# Tuning a minibinder against an isochorismatase-like domain

The target is an isochorismatase-like domain-containing protein from Bacilli.

Target sequence: MRERHIDTLHLAGVATDICVLHTAISAYNLNYNLVVHRNAVATFNPGGQEWALNHFKNALGATIVA

Starting minibinder: SPGYFEMIVEDKDGNKLVAVVNPDMSEEQLRALLEVIENFGEEPRIFEETLPDGTLRVTVRQDPDRPNVWRGTIEFRPN

The predicted pose of the binder on its target:
Amino acid sequence: MRERHIDTLHLAGVATDICVLHTAISAYNLNYNLVVHRNAVATFNPGGQEWALNHFKNALGATIVA
Amino acid sequence: SPGYFEMIVEDKDGNKLVAVVNPDMSEEQLRALLEVIENFGEEPRIFEETLPDGTLRVTVRQDPDRPNVWRGTIEFRPN
Repeated sequence: MRERHIDTLHLAGVATDICVLHTAISAYNLNYNLVVHRNAVATFNPGGQEWALNHFKNALGATIVA
Repeated sequence: SPGYFEMIVEDKDGNKLVAVVNPDMSEEQLRALLEVIENFGEEPRIFEETLPDGTLRVTVRQDPDRPNVWRGTIEFRPN
């Protein structure tokens, strides 16, 4: 029984292109709406932040909030 | 796995729950966590769910400073 009717997940953490990505893919597969706050995620991999944010948006349908 | 993770779950009425998790959560573990969050009551809870590859334990506590916010902690013990 789903009493709370959860439909949206806001993701934050490090690293954007590793752990956040893994969870984002899982949440997408479970049919949740995704919101990613770009200032709440970070990575030290060069180019990894922008790649992952674009992937969240274009492949996973996430809303990217500044 | 590297990093840390925090997730905010939001219901249709705008109530939020913050889950602080180990970062290497499988899809099945995420499903189980969200099922617990969906159905837990108004008191701190410890839930266990048996998965094919181990046992998931979820602890949910109300944030002491924000009464409409709950925090979840996930532990996984492999078989």

All structures and binding effects described here are computed predictions, not laboratory measurements.

## Loops at the rim

Step 1 makes the mutation D24E in a binder loop, where the aspartate only grazes target H22. Predicted binding is essentially unchanged. The longer glutamate finds no lasting partner, suggesting that this rim contact matters little. The starting design remains the current lead.

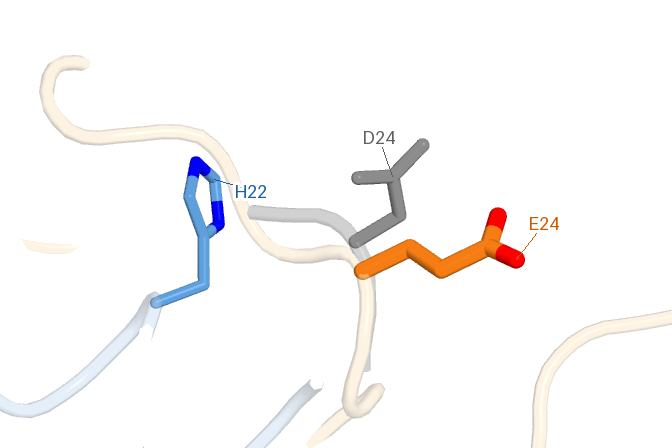
D24E near target H22, with the old side chain in gray, the new one in orange and target residues in blue. The close-ups each come from a single predicted structure, whose polar contacts are dashed; the text counts only contacts that most of the models share.

Step 2, K12S, replaces a loop lysine that rests against target H5. Predicted binding is improved, and the variant becomes the current lead. S12 forms a backbone-to-backbone hydrogen bond with target H5, although binder E38 loses contacts nearby. The smaller side chain may let the two main chains approach.

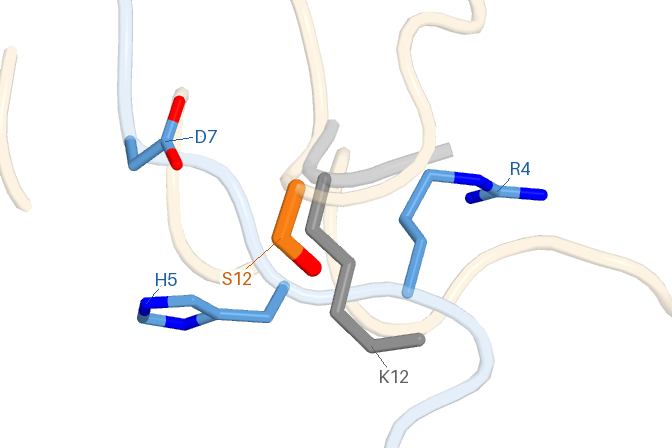
K12S with target R4, H5 and D7.

Step 3, N39E, changes a loop asparagine that brushes target M1 through R4. Predicted binding is greatly reduced, so the mutation is dropped. The glutamate only skims target R2, and binder I37 loses its backbone hydrogen bond to target R4. Disturbing that neighbour may be the real cost.

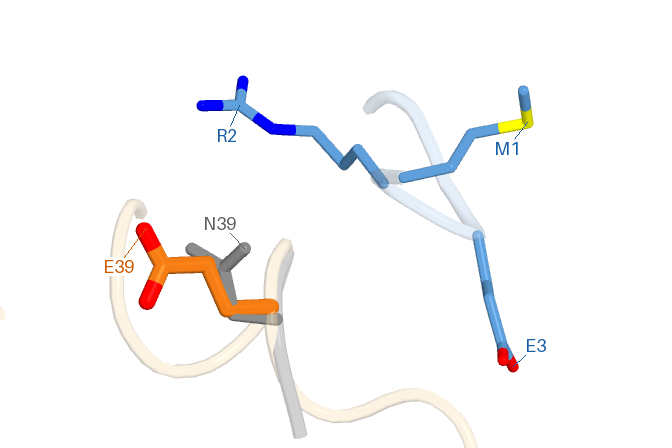
N39E with target M1, R2 and E3.

## Helix against helix

Step 4, L30A, shortens a leucine in binder helix 1 that sits against S26, A27 and L30 of the target helix. Predicted binding is sharply reduced, and no reliable bound arrangement emerges. Alanine is probably too small to fill this largely nonpolar patch. The leucine stays.

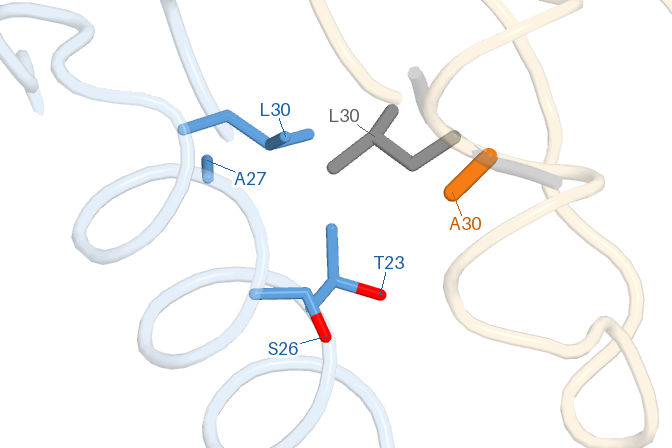
L30A with target T23, S26, A27 and L30.

Step 5 combines E10V, L30K and E35D. In binder strand 1, E10 pairs its backbone with target D7 and T8. Binder L30 covers the patch just described, while E35 in the same helix has no stable contact. Predicted binding is greatly reduced, the docking is uncertain, and the set is discarded. Burying a charged lysine is a plausible cause, though the mutations cannot be separated.

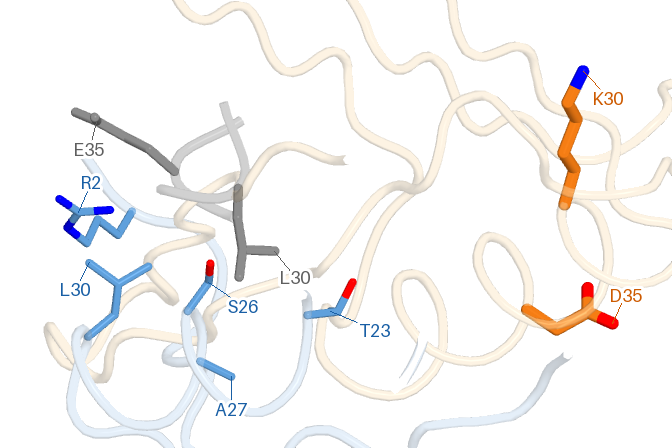
L30K and E35D, overlaid on the current lead's pose, with target R2, T23, S26, A27 and L30.

## Strand 1 and the segments around it

Step 6, F5Q, exchanges a strand 1 phenylalanine lying against target A12 and T23. The result is improved predicted binding, and this becomes the current lead. Glutamine still packs on target T23 and also hydrogen-bonds to it, while binder Y4 gains a backbone hydrogen bond with target V14. An amide likely suits threonine's hydroxyl better than a nonpolar ring does.

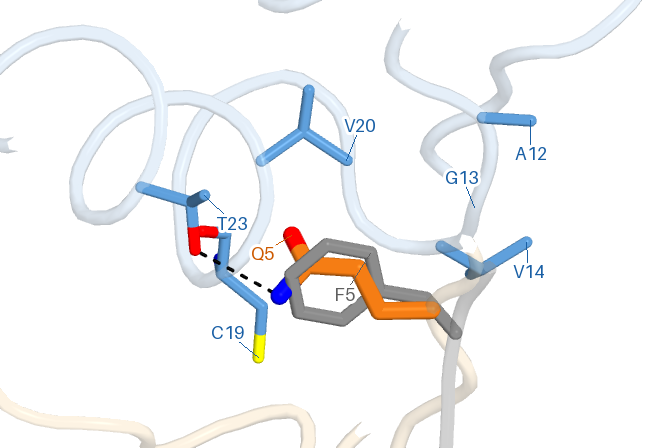
F5Q with target A12, G13, V14, C19, V20 and T23.

Step 7, P23Q, replaces a loop proline that touches target C19. Predicted binding is reduced, and the current lead stands. Q23 has no persistent partner, and binder Q5 and D24 take up contact with target C19. Binder E27 loses its packing on target S26 and its hydrogen bond to target N29, which may explain the decline.

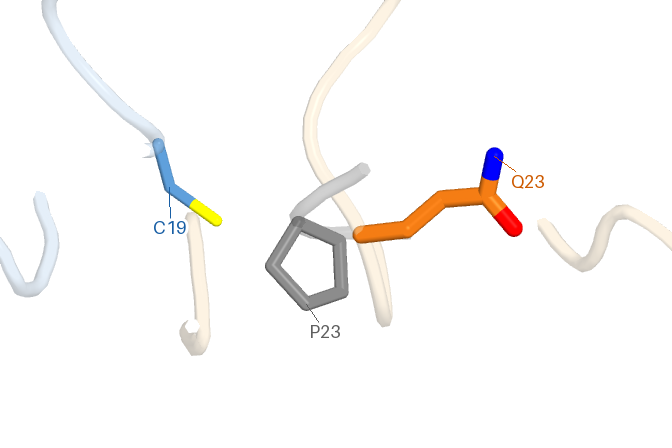
P23Q with target C19.

Step 8 brings together G3A, D11K and L34N. Loop residue G3 grazes target V14, D11 in strand 1 leans on target R4, and L34 in helix 1 nestles among target I6, L9 and Y32. Predicted binding is strongly reduced, with no dependable pose, and none is kept. Lysine could repel the arginine, and asparagine is a poor match for a hydrophobic cluster, but neither effect is isolated.

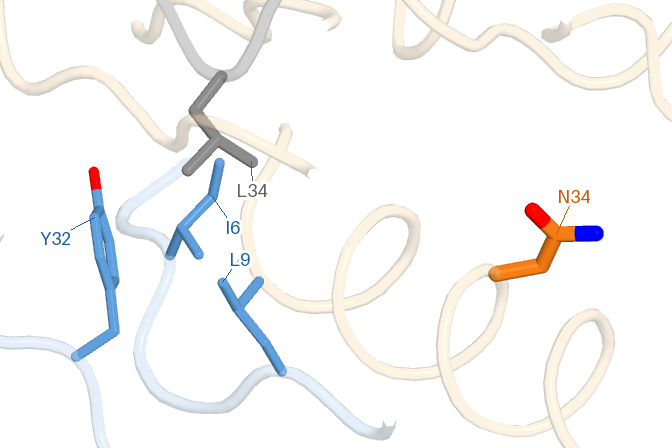
L34N, overlaid on the current lead's pose, with target I6, L9 and Y32.

Step 9 tries N39E in the lead that now carries Q5. The asparagine still lightly touches target M1 through R4. Predicted binding is greatly reduced, and the mutation is set aside. E39 holds no contact, binder E38 loses its salt bridge to target R2, and binder I37 again loses its hydrogen bond to target R4. The harm appears to be indirect.

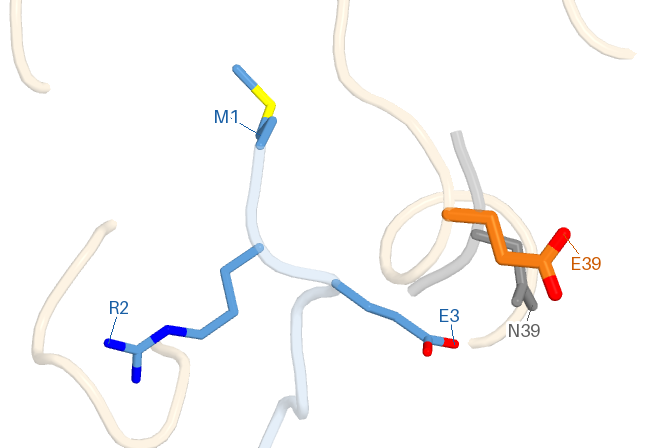
N39E with target M1, R2 and E3.

## Helix 1 and its flanking loops

Step 10 introduces E10Q, R31A and I37N. Besides its backbone pairing, binder E10 hydrogen-bonds to target H10. In helix 1, R31 lies against target L30, and I37 packs on target I6 while its backbone bonds to target R4. Predicted binding is heavily reduced, and the binder cannot be placed with confidence. Lost nonpolar contact along the helix may contribute. The current lead is retained.

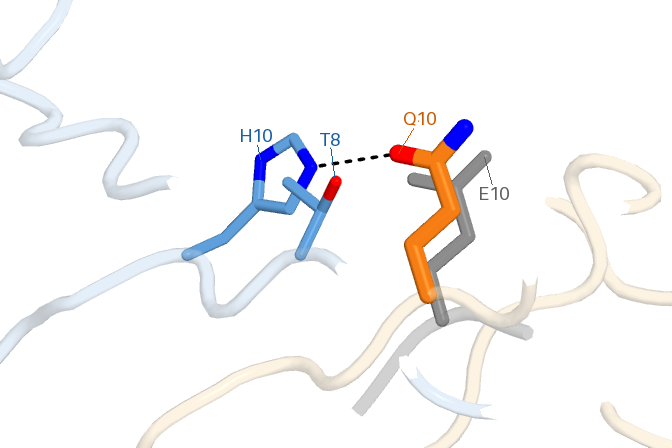
E10Q with target T8 and H10.

Step 11, E27F, alters a helix 1 glutamate that contacts target S26, N29 and L30 and hydrogen-bonds to that N29. Predicted binding is greatly reduced, so E27 stays. Phenylalanine touches the same residues but cannot make the hydrogen bond, and binder L34, I37 and E38 lose contacts too. This site seems to need a polar group.

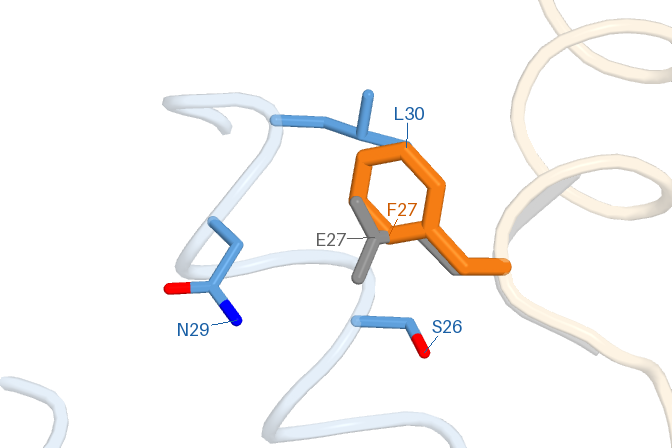
E27F with target S26, N29 and L30.

Step 12 combines R31E, I37S and F40Y. Binder R31 touches target L30 and binder I37 touches target I6, while loop residue F40 packs on target R4. The backbones of both I37 and F40 hydrogen-bond to that arginine. Predicted binding is sharply reduced, no trustworthy pose results, and the set is dropped. As in step 10, changing positions 31 and 37 together may loosen the helix's grip.

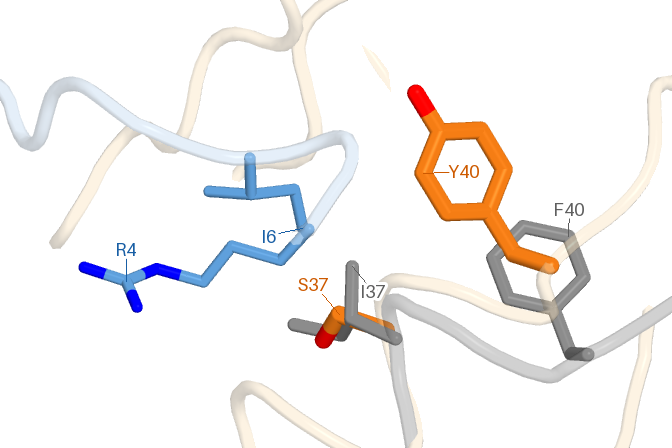
I37S and F40Y with target R4 and I6.

Step 13 joins P23Q with M25L and E49A. Binder P23 touches target C19, whereas neither loop residue M25 nor E49 in strand 3 has a steady contact. Predicted binding is improved, and all three pass into the current lead. The backbone of L25 hydrogen-bonds to target H22, and binder D11 and D13 form salt bridges with target R4, although binder I37 loses its bond to that residue. P23Q alone was unfavourable, so its companions probably compensate for it or change its effect.

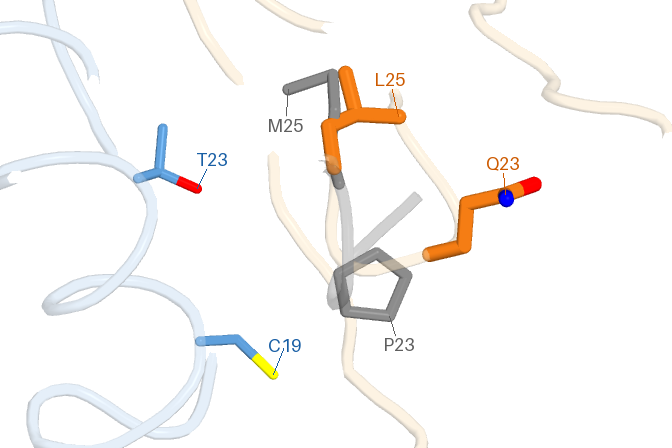
M25L and P23Q with target C19 and T23.

Step 14 combines A19M in strand 2, N39E, and T73D in strand 5. Of the old residues, only N39 reaches the target, brushing its R4. Predicted binding is improved, making this the current lead. The contacts do not explain why: none of the new residues holds one, and although binder M7 gains packing on target L9, the new salt bridges and L25's hydrogen bond disappear. N39E may be tolerated here because the I37 hydrogen bond it disrupted earlier was already gone.

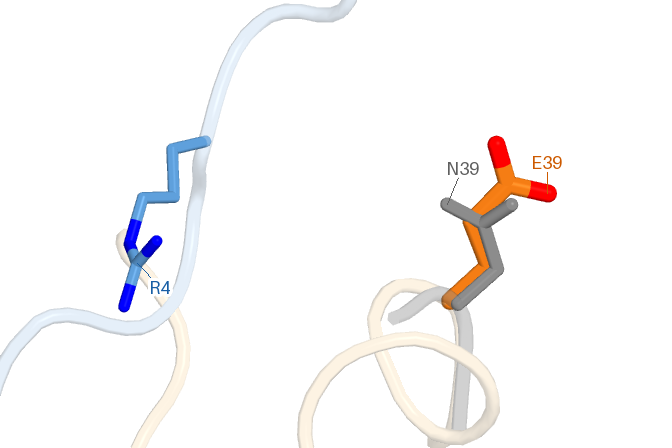
N39E with target R4.

## Side chains of strand 1 and helix 1

Step 15 applies M7E, D11G and I37A. In strand 1, M7 packs against target L9 and L11, and D11 grazes target H5. Binder I37 covers target I6. Predicted binding is greatly reduced, with no convincing docked arrangement, and the mutations are discarded. A charge among leucines, a more flexible strand and a shortened helix side chain could each contribute.

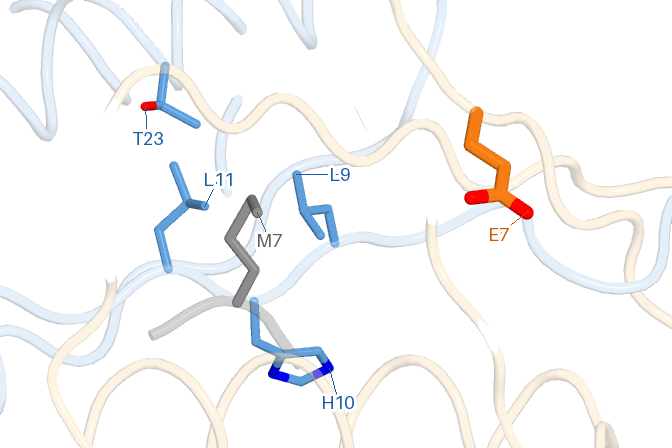
M7E, overlaid on the current lead's pose, with target L9, H10, L11 and T23.

Step 16, E27W, returns to the glutamate that contacts target S26, N29 and L30. Predicted binding is strongly reduced, and the current lead holds. Tryptophan keeps the packing on target S26 and L30 but loses target N29 altogether. As with phenylalanine, aromatic bulk apparently cannot replace the hydrogen bond.

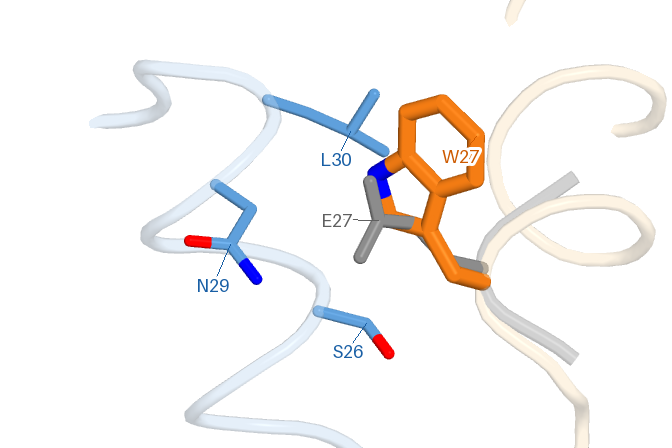
E27W with target S26, N29 and L30.

Step 17 combines L30F, L34F and F40T. Binder L30 sits on target S26, A27 and L30, binder L34 on target Y32, and binder F40 on target I6. Predicted binding is heavily reduced, so none is carried forward. F34 reaches target I6 and L9 as well as Y32, but F30 trades the leucine's patch for target T23, and T40 merely skims target R2. Fit may matter more than added hydrophobic surface.

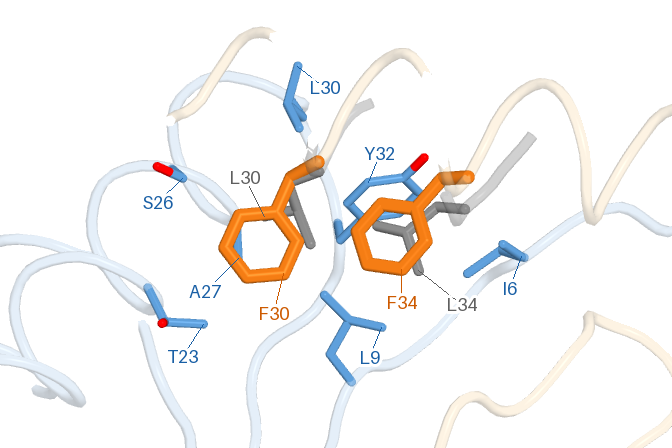
L30F and L34F with target I6, L9, T23, S26, A27, L30 and Y32.

Step 18, D11E, lengthens the strand 1 aspartate that grazes target H5. Predicted binding is greatly reduced, and D11 is kept. The glutamate forms a salt bridge with target R4, but the binder shifts, and its Q5, M7 and E38 lose contacts with target V20, L9 and H5, respectively. The new ion pair seems to cost more than it brings.

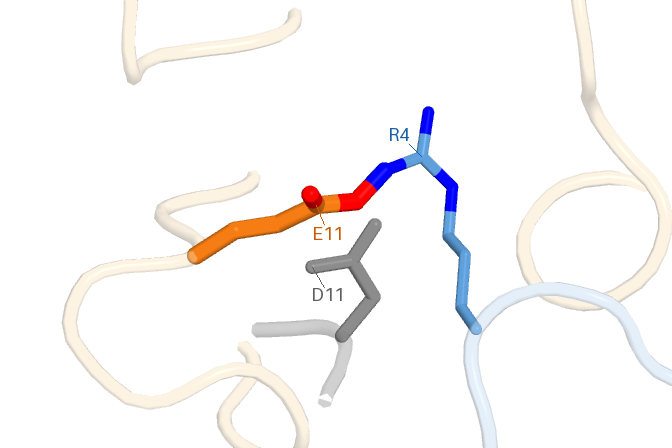
D11E with target R4, with the old binder overlaid on the new pose.

## What this target wants from a binder

The best design comes from step 14 and carries F5Q, K12S, A19M, P23Q, M25L, N39E, E49A and T73D. Its predicted binding is greatly improved over the start, and its interface is modelled with confidence.

Final sequence: SPGYQEMIVEDSDGNKLVMVVNQDLSEEQLRALLEVIEEFGEEPRIFEATLPDGTLRVTVRQDPDRPNVWRGDIEFRPN

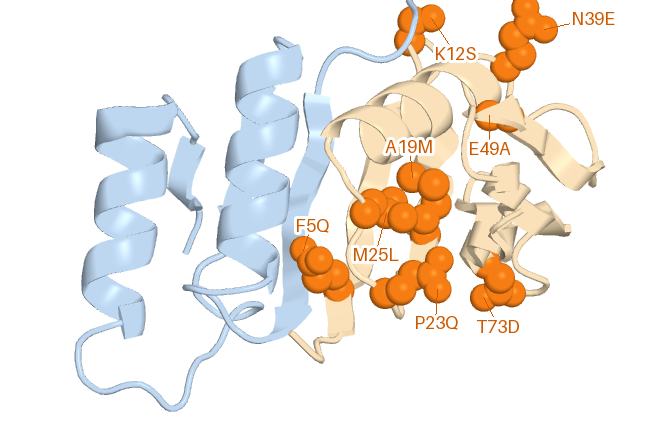
The whole final complex, with the target in pale blue, the binder in pale orange and side chains that differ from the start as orange spheres.

The predictions favor a binder strand that pairs with the target's, joining the backbones of binder Y4, E6 and I8 to target V14, A12 and H10. Along it, glutamine at position 5 hydrogen-bonds to target T23, and nonpolar M7 and V9 cover target L9, L11 and I6. Just past the strand, serine is preferred to lysine at position 12.

On helix 1, they favor glutamate at position 27 to hydrogen-bond with target N29, and leucine at position 30 to fit against target S26, A27 and L30. Binder R31, L34, I37 and F40 add packing on target L30, Y32 and I6, though they were only changed in combinations.

They argue against aromatics at position 27, alanine at position 30 and glutamate at position 11, and, less directly, against charged or polar residues on the hydrophobic contacts. The rim mutations P23Q and N39E fare well only in particular combinations, so each needs judging in the design that will carry it.